# Nanobody substitutions at the surface of SdpR

The target is the transcriptional repressor SdpR from Pirellulaceae, and the binder is a nanobody. Every structure and outcome here is a computational prediction, untested in the laboratory.

Target sequence: MPPTSKSNDIFSAIAEPNRRGLVSLLARLGPMTVGAIVESTELSQPSVSKHLSVLFEVGVVSVDRQGKHRIYKLEAAKLKAVYDWSKSFESLWDHQLARIKTKAESRAFEARKNN

Starting nanobody: QVQLVESGGGLVQAGGSLRLSCAASGFTFSRYAMAWYRQAPGKEREWVAAILKSGGESRYADSVKGRFTISRDNAKNTVYLQMNSLKPEDTAVYYCNVLPFTGNINDFPYWGQGTQVTVSA

Predicted complex (target, then binder):
Amino acid sequence: MPPTSKSNDIFSAIAEPNRRGLVSLLARLGPMTVGAIVESTELSQPSVSKHLSVLFEVGVVSVDRQGKHRIYKLEAAKLKAVYDWSKSFESLWDHQLARIKTKAESRAFEARKNN
Amino acid sequence: QVQLVESGGGLVQAGGSLRLSCAASGFTFSRYAMAWYRQAPGKEREWVAAILKSGGESRYADSVKGRFTISRDNAKNTVYLQMNSLKPEDTAVYYCNVLPFTGNINDFPYWGQGTQVTVSA
Repeated sequence: MPPTSKSNDIFSAIAEPNRRGLVSLLARLGPMTVGAIVESTELSQPSVSKHLSVLFEVGVVSVDRQGKHRIYKLEAAKLKAVYDWSKSFESLWDHQLARIKTKAESRAFEARKNN
Repeated sequence: QVQLVESGGGLVQAGGSLRLSCAASGFTFSRYAMAWYRQAPGKEREWVAAILKSGGESRYADSVKGRFTISRDNAKNTVYLQMNSLKPEDTAVYYCNVLPFTGNINDFPYWGQGTQVTVSA
């Protein structure tokens, strides 16, 4: 039985390191056939095809037919959900940095005054 | 151990040409896609061109398309970069390395000294 899971869940699709590698490859090199992808990695063709299928199911990659060849390309807009999720923690990063900066500036002001 | 030795750089006037070479050893060269990178002073290292492991397909950064040609000779463990119509903006230290599958260049942490290319106006 196939697993009943979040087949449209982008976080699940990119959790696997090789799938993140495929995304990065397509972002840098542009659209590629399965053969070109295999030429760019140590992954087997069955493994590449399986990973592309997972990425295709969630829409992170698309496929275009040009003659007899299937050409995969990155649909980078679909990654925005990951960006939006990560960005939601931005205030935690900025709050921590702002607190450190304010403390350093207060100490510098006091040191300057004592000179 | 792993070595990457870049050569062929120099000083050239704008519009000129240079051919860079990179000799690789200490790993199975033919199993990797290879790339050229460059780094100008005060800037981050940037990807320039890539060639797949069989040598049958190449890709280029937009800034060099039509002017640069990457090639490889797997029998000599060597990757080349033919640079034509050089511009002052091409001034940088040029490095070869593997094209990292993960996008993380630190996955293959072996770098050569690079070769300096200087293009005068």

Numbering runs sequentially along each chain, with no antibody scheme. The site on SdpR spans helical residues from Asn18 to Leu29 and from Ala36 to Ser40, the loop between them, and Thr41 and Glu42 just beyond. The starting nanobody sets CDR3 against the first helix and CDR2 against the second, with framework Trp47 on the target's Leu29. Each design is built on the baseline, the best so far, and compared with it.

## Glycine 103 to alanine

Gly103 in CDR3 only grazes the target's Ser24 and Arg28. With alanine, predicted binding is essentially unchanged, and the baseline stays. The new residue brushes the target's Arg20 but finds no firm packing.

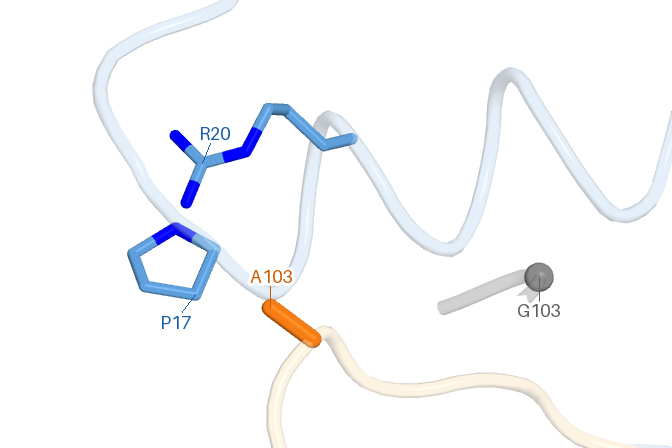
Glycine 103 to alanine near the target's Pro17 and Arg20, with the old binder laid onto the new pose; close-ups show old side chains gray, new ones orange and target residues blue. The close-ups each come from a single predicted structure, whose polar contacts are dashed; the text goes by what most predictions agree on, which may be fewer bonds.

## Arginine 31 to lysine

Arg31 in CDR1 has no lasting contact with SdpR. The design ranks about level and is not kept. Lysine preserves the charge and likewise stays clear of the target.

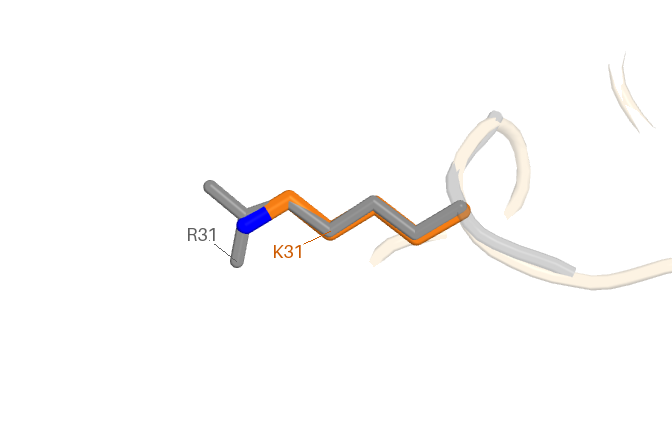
Arginine 31 to lysine, with no target residue near enough to draw.

## Phenylalanine 101 to methionine

Phe101 in CDR3 lies against the target's Asn18, Gly21, Leu22, Leu25, Thr41 and Leu43. Predicted binding is about the same with methionine, so phenylalanine remains. Met101 gives up Leu22 and Leu25, while its backbone gains a hydrogen bond to the target's Arg28, perhaps an even trade.

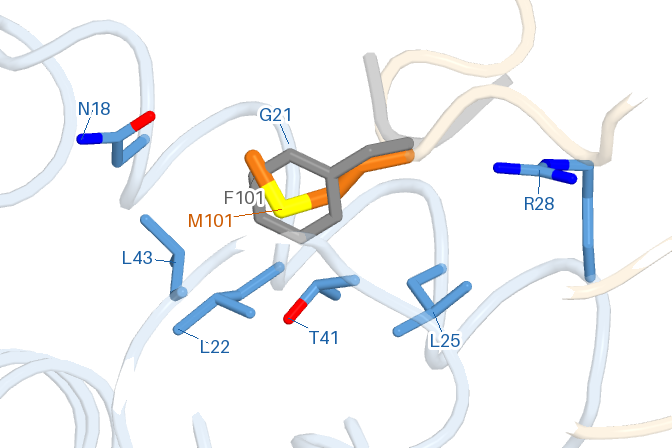
Phenylalanine 101 to methionine among the target's Asn18, Gly21, Leu22, Leu25, Arg28, Thr41 and Leu43.

## Arginine 59 to tryptophan

Arg59 in CDR2 rests on the target's Leu29 and hydrogen bonds to the backbone of Leu29 and Pro31. The design ranks lower and is dropped. No reliable pose emerges, probably because a rigid indole cannot reach the loop's carbonyls as arginine does.

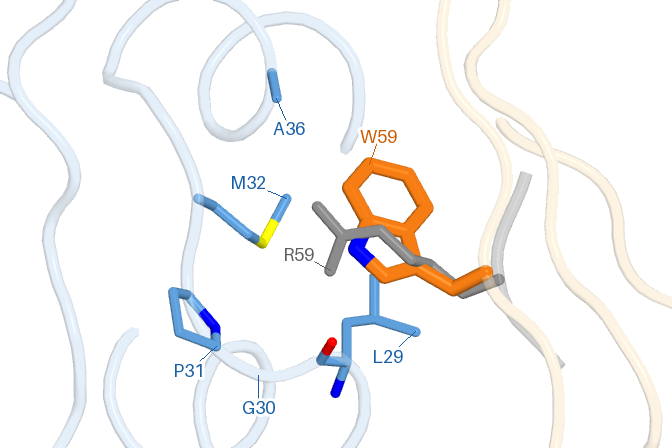
Arginine 59 to tryptophan beside the target's Leu29 to Met32 and Ala36.

## Phenylalanine 101 to glutamine

Here an amide replaces the ring covering the target's patch around Leu22 and Thr41. Predicted binding is effectively unchanged, as is the baseline. Gln101 packs against the target's Thr41 and Glu42 and hydrogen bonds to the Glu42 backbone. The binder's Tyr32 also reaches Glu42, and its Leu99 loses the target's Leu29 but gains Leu25. The new contacts seem to offset the lost packing.

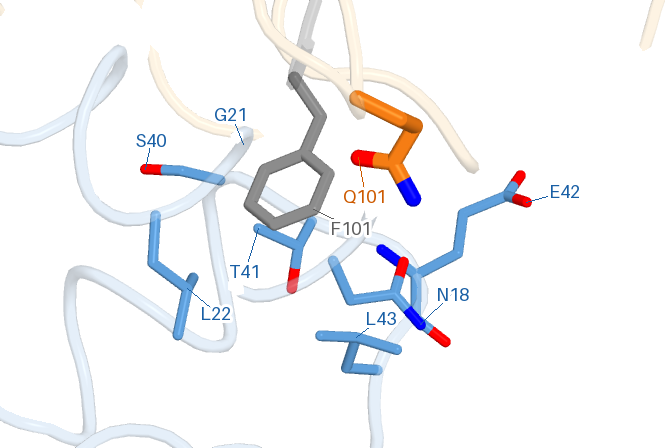
Phenylalanine 101 to glutamine near the target's Asn18, Gly21, Leu22 and Ser40 to Leu43.

## Threonine 102 to aspartate

Thr102 in CDR3 skims the target's Gly21 and Ser24. Aspartate ranks about the same and is not retained. Its backbone hydrogen bonds to Ser24, and the binder's Lys53 adds a backbone bond to the target's Glu39, without evident benefit.

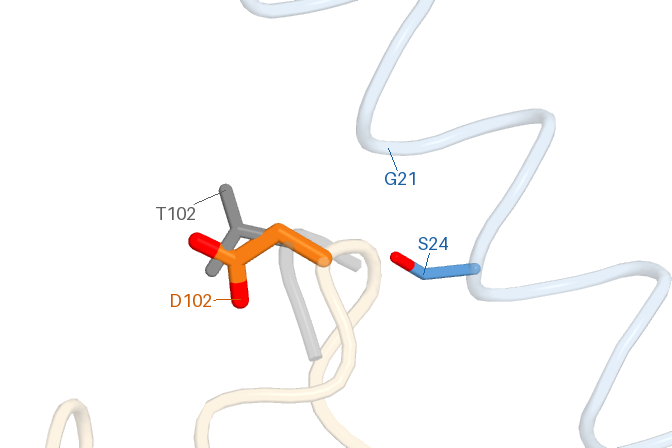
Threonine 102 to aspartate by the target's Gly21 and Ser24.

## Leucine 52 to phenylalanine, phenylalanine 101 to methionine, threonine 102 to leucine

Leu52 in CDR2 sits on the target's Ala36, Glu39 and Ser40, while Phe101 covers the Leu22 patch and Thr102 skims the first helix. Predicted binding is improved, and this design becomes the baseline.

Phe52 keeps the leucine's contacts and extends to the target's Leu29 and Met32. Met101 loses Leu22 and Leu25, while Leu102 settles on Gly21. In CDR1, Tyr32 and Ala33 now meet the target's Glu42 and Ser40 respectively, though Arg59 loses its bond to the target's Pro31. Broader nonpolar packing is a plausible cause, but no single substitution can take the credit.

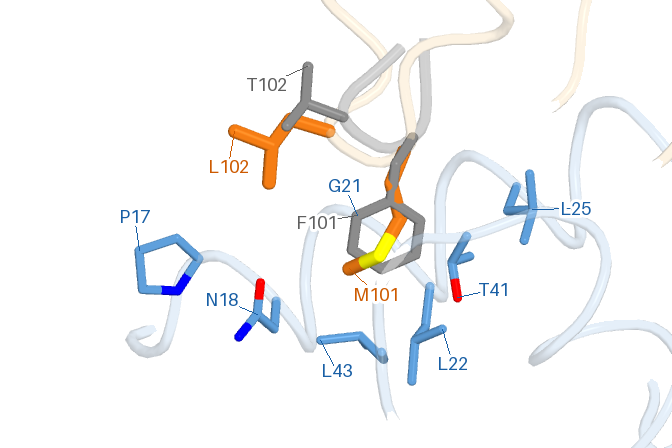
Phenylalanine 101 to methionine and threonine 102 to leucine near the target's Pro17, Asn18, Gly21, Leu22, Leu25, Thr41 and Leu43.

## Arginine 31 to lysine, with Phe52, Met101 and Leu102

The binder's Arg31 now brushes the target's Glu42. Lysine leaves predicted binding about where it was and is not adopted. That faint contact disappears, suggesting it contributes little.

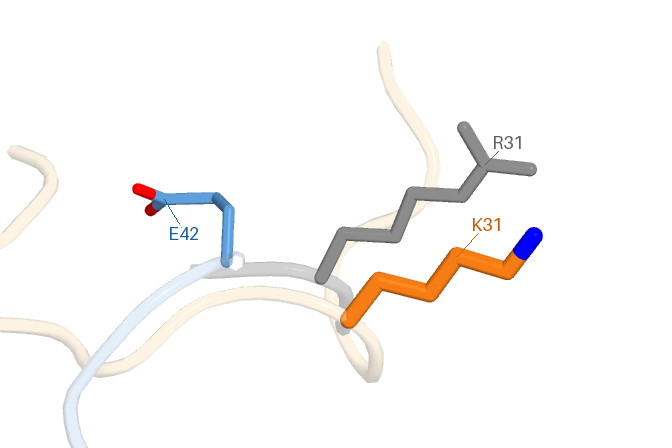
Arginine 31 to lysine near the target's Glu42.

## Glycine 103 to alanine, with Phe52, Met101 and Leu102

Gly103 still lies at the fringe of the target's Ser24 and Arg28. This time alanine ranks higher and joins the baseline. Its own contacts remain faint, but the binder's Met101 gains packing on the target's Leu25. Alanine restricts the backbone more than glycine and may steady this version of CDR3, an effect that would depend on its neighbours, since the starting design gains nothing from it.

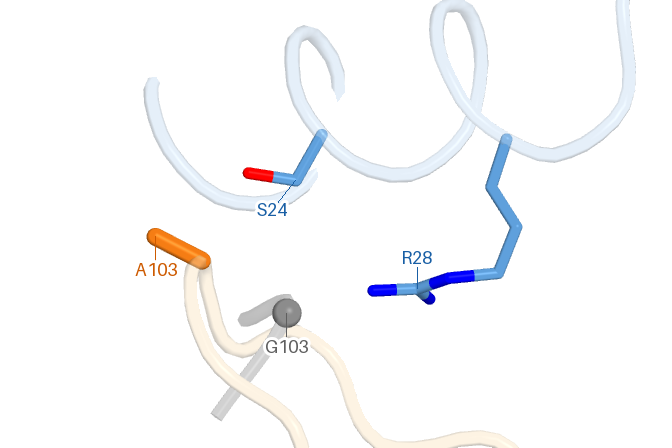
Glycine 103 to alanine beside the target's Ser24 and Arg28.

## Arginine 59 to tryptophan, with Ala103

Arg59 now lies on the target's Leu29 and bonds to its backbone. Predicted binding is sharply reduced with tryptophan, so arginine stays. The pose is again uncertain, consistent with the loss of a polar anchor.

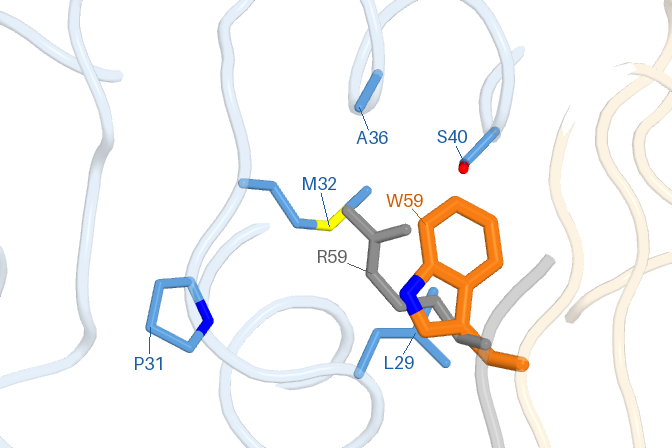
Arginine 59 to tryptophan near the target's Leu29, Pro31, Met32, Ala36 and Ser40.

## Alanine 50 to asparagine, leucine 99 to glycine, alanine 103 to isoleucine

The binder's Ala50 grazes the target's Leu29, Leu99 packs against Leu25, and Ala103 brushes Ser24 and Arg28. The design ranks far lower and is discarded, with no dependable pose. Removing the leucine could leave a cavity, and either enlarged side chain could crowd the interface, but these effects cannot be separated.

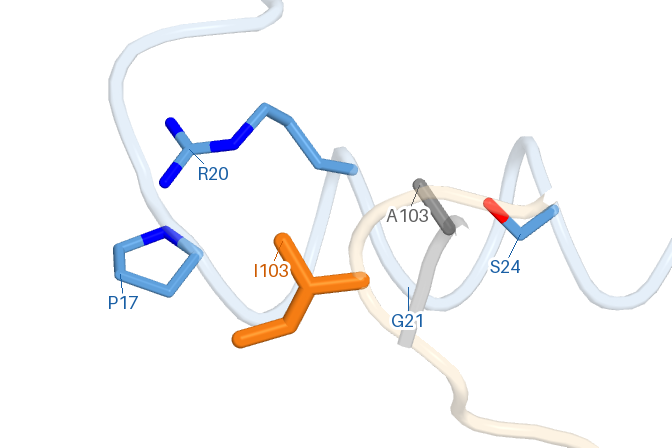
Alanine 103 to isoleucine near the target's Pro17, Arg20, Gly21 and Ser24.

## Alanine 33 to serine, methionine 101 to serine, leucine 102 to isoleucine

Ala33 rests on the target's Ser40, Met101 covers the patch around Leu22 and Leu25, and Leu102 lightly meets Ser24 and Arg28. Predicted binding is greatly reduced, and the baseline holds. The binder cannot be placed with confidence. Serine may be too short to span what phenylalanine, methionine and glutamine reach at 101, though either other substitution could be responsible.

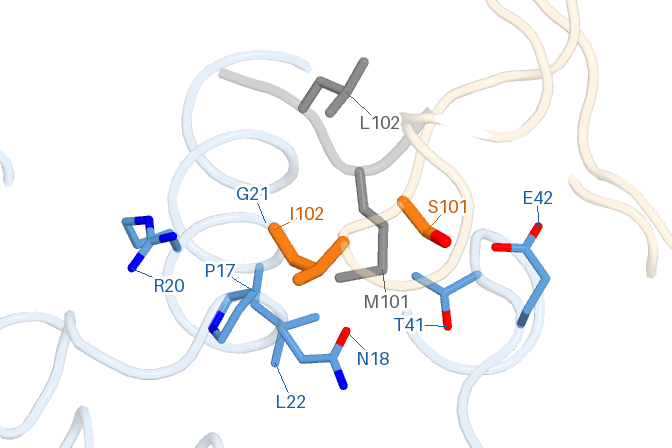
Methionine 101 to serine and leucine 102 to isoleucine, laid onto the earlier pose near the target's Pro17, Asn18, Arg20 to Leu22, Thr41 and Glu42.

## Arginine 31 to phenylalanine, tyrosine 32 to phenylalanine, isoleucine 105 to asparagine

Arg31 brushes the target's Glu42, Tyr32 packs against it, and Ile105 in CDR3 grazes the target's Arg28. This combination ranks lower and is set aside. Both phenylalanines keep their predecessors' contacts, Asn105 has no stable partner, and Met101 loses the target's Leu25. Less polarity beside the glutamate or a shifted CDR3 might matter, but the contacts do not settle the cause.

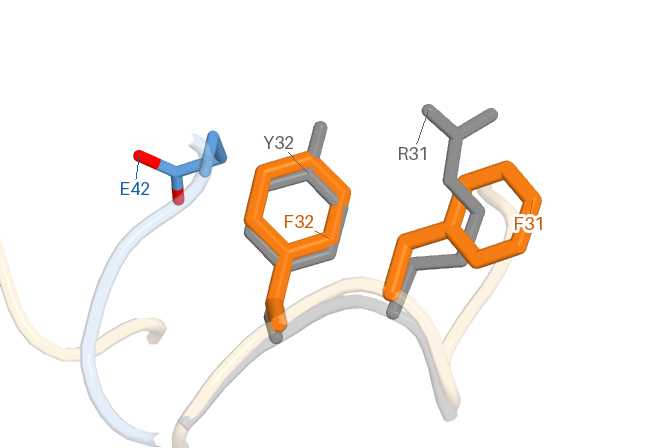
Arginine 31 and tyrosine 32, each changed to phenylalanine, by the target's Glu42.

## Arginine 59 to methionine

Arg59 both packs on and hydrogen bonds to the target's Leu29. With methionine the design ranks far lower and is not kept. No trustworthy pose remains. Methionine is long and flexible but donates no side-chain hydrogen bond, so together with tryptophan it points to the guanidinium group as what matters.

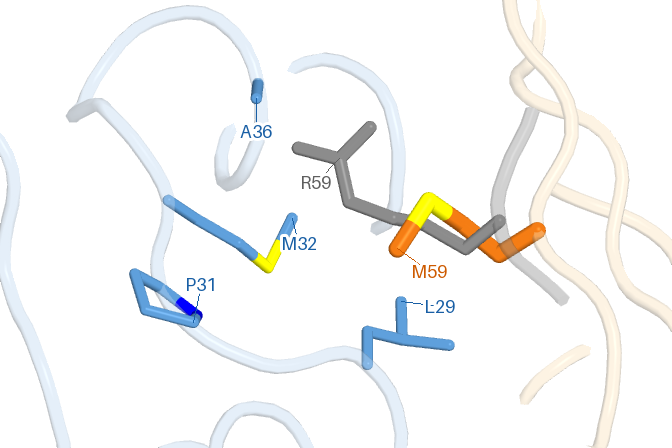
Arginine 59 to methionine near the target's Leu29, Pro31, Met32 and Ala36.

## Serine 54 to proline

Ser54 in CDR2 hydrogen bonds to the target's Glu39 through both backbone and side chain. Predicted binding is heavily reduced, so serine stays. The complex has no well-defined pose. Proline lacks both the hydroxyl and the backbone NH, which likely strips the glutamate of its partners and may distort the turn.

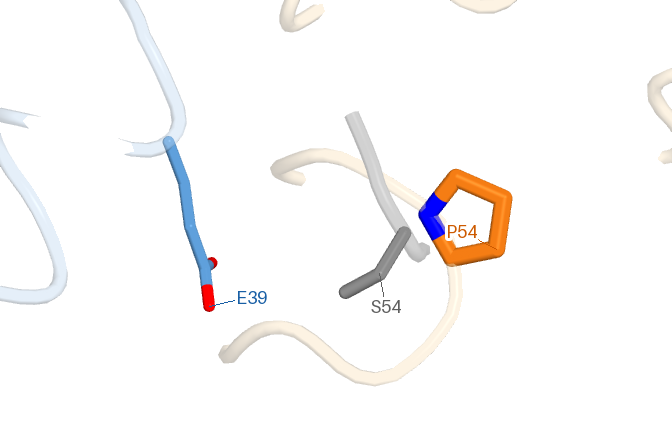
Serine 54 to proline beside the target's Glu39.

## Proline 100 to leucine

Pro100 in CDR3 has only glancing contact with the target's Leu25 and Arg28. Leucine improves predicted binding and is carried forward. Its backbone hydrogen bonds to Arg28, the binder's Arg59 regains the target's Pro31, and Leu99 adds Ser40, although Met101 loses Asn18 and Leu43. The gain probably comes from freeing the loop to reseat, since the leucine side chain shows no packing on the target.

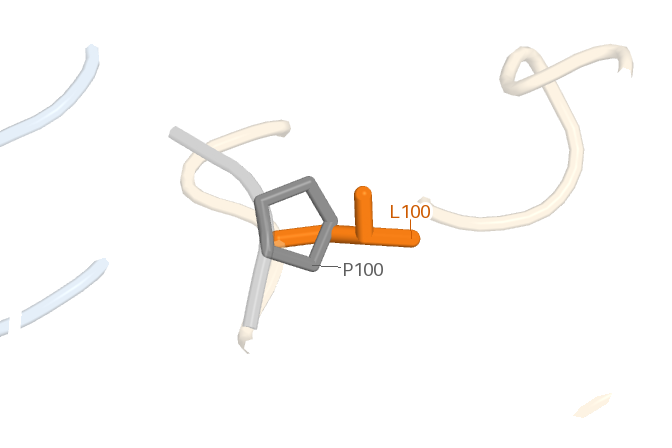
Proline 100 to leucine, with no target residue close enough to show.

## Arginine 31 to lysine, with Leu100

Arg31 once more has no persistent target contact. Predicted binding is practically unchanged, and arginine is retained. Lys31 just brushes the target's Glu42, apparently too lightly to matter.

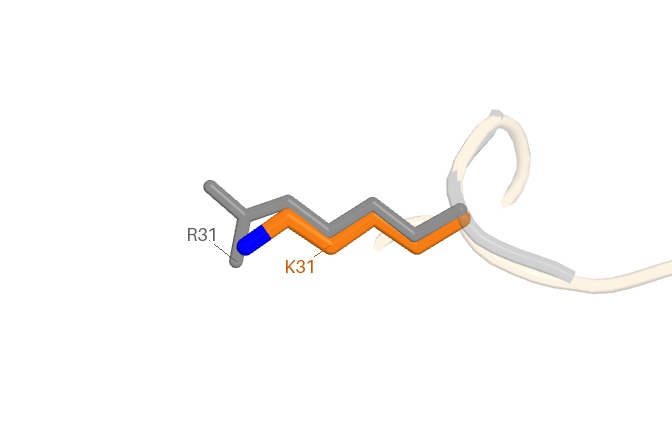
Arginine 31 to lysine, with no target residue within drawing range.

## Alanine 33 to glutamine, glutamate 57 to leucine, leucine 102 to isoleucine

Ala33 sits on the target's Ser40, Glu57 in CDR2 grazes Ala36, and the Leu102 backbone bonds to Arg28. The design ranks far lower and is not taken forward. It yields no reliable pose. Glutamine may be too large for alanine's place, or branched isoleucine may disturb CDR3, but none of these substitutions is tested alone.

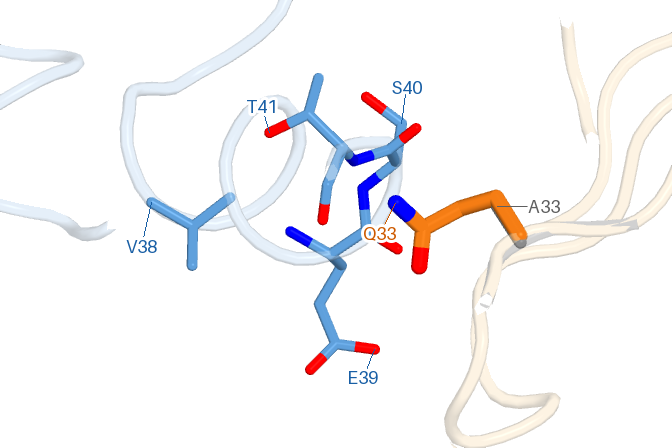
Alanine 33 to glutamine, laid onto the earlier pose beside the target's Val38 to Thr41.

## The resulting nanobody

The best design carries Phe52, Leu100, Met101, Leu102 and Ala103. It ranks far higher than the start, with a confidently predicted interface.

Final nanobody: QVQLVESGGGLVQAGGSLRLSCAASGFTFSRYAMAWYRQAPGKEREWVAAIFKSGGESRYADSVKGRFTISRDNAKNTVYLQMNSLKPEDTAVYYCNVLLMLANINDFPYWGQGTQVTVSA

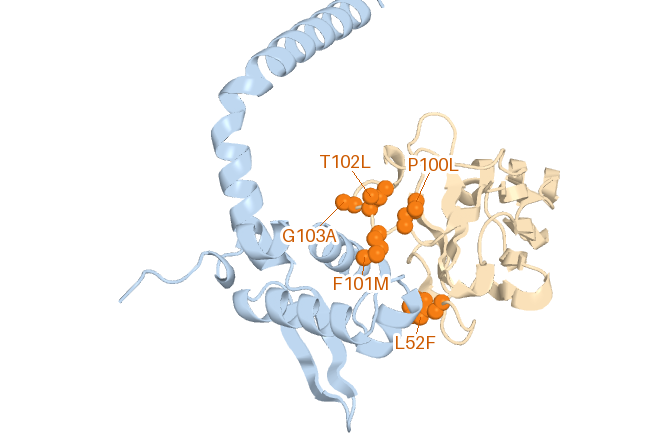
The final complex, with the target pale blue, the binder pale orange and side chains that differ from the start as orange spheres.

## What SdpR asks of a binder

The predictions favor polar anchors in CDR2: arginine at 59 for the backbone of the target's Leu29 and Pro31, and serine at 54 for its Glu39. The binder's Lys53, never varied, bonds to the target backbone at Val38, Glu39 and Thr41. Nonpolar packing accompanies these anchors, with the binder's Trp47 and Phe52 on the target's Leu29, Phe52 also on Met32 and Ala36, and Leu99 on Leu25.

In CDR3, the favored arrangement has leucine rather than proline at 100, backbone bonds from 100 and 102 to the target's Arg28, and alanine at 103 alongside Met101 and Leu102. Position 101 tolerates sizeable side chains of varied chemistry, and 31 accepts arginine or lysine equally.

The predictions disfavor tryptophan or methionine at 59 and proline at 54. Shrinking 99 or 101, replacing Ala33 or Tyr32, and putting isoleucine at 102 or 103 also warrant caution, though that evidence comes only from combined substitutions.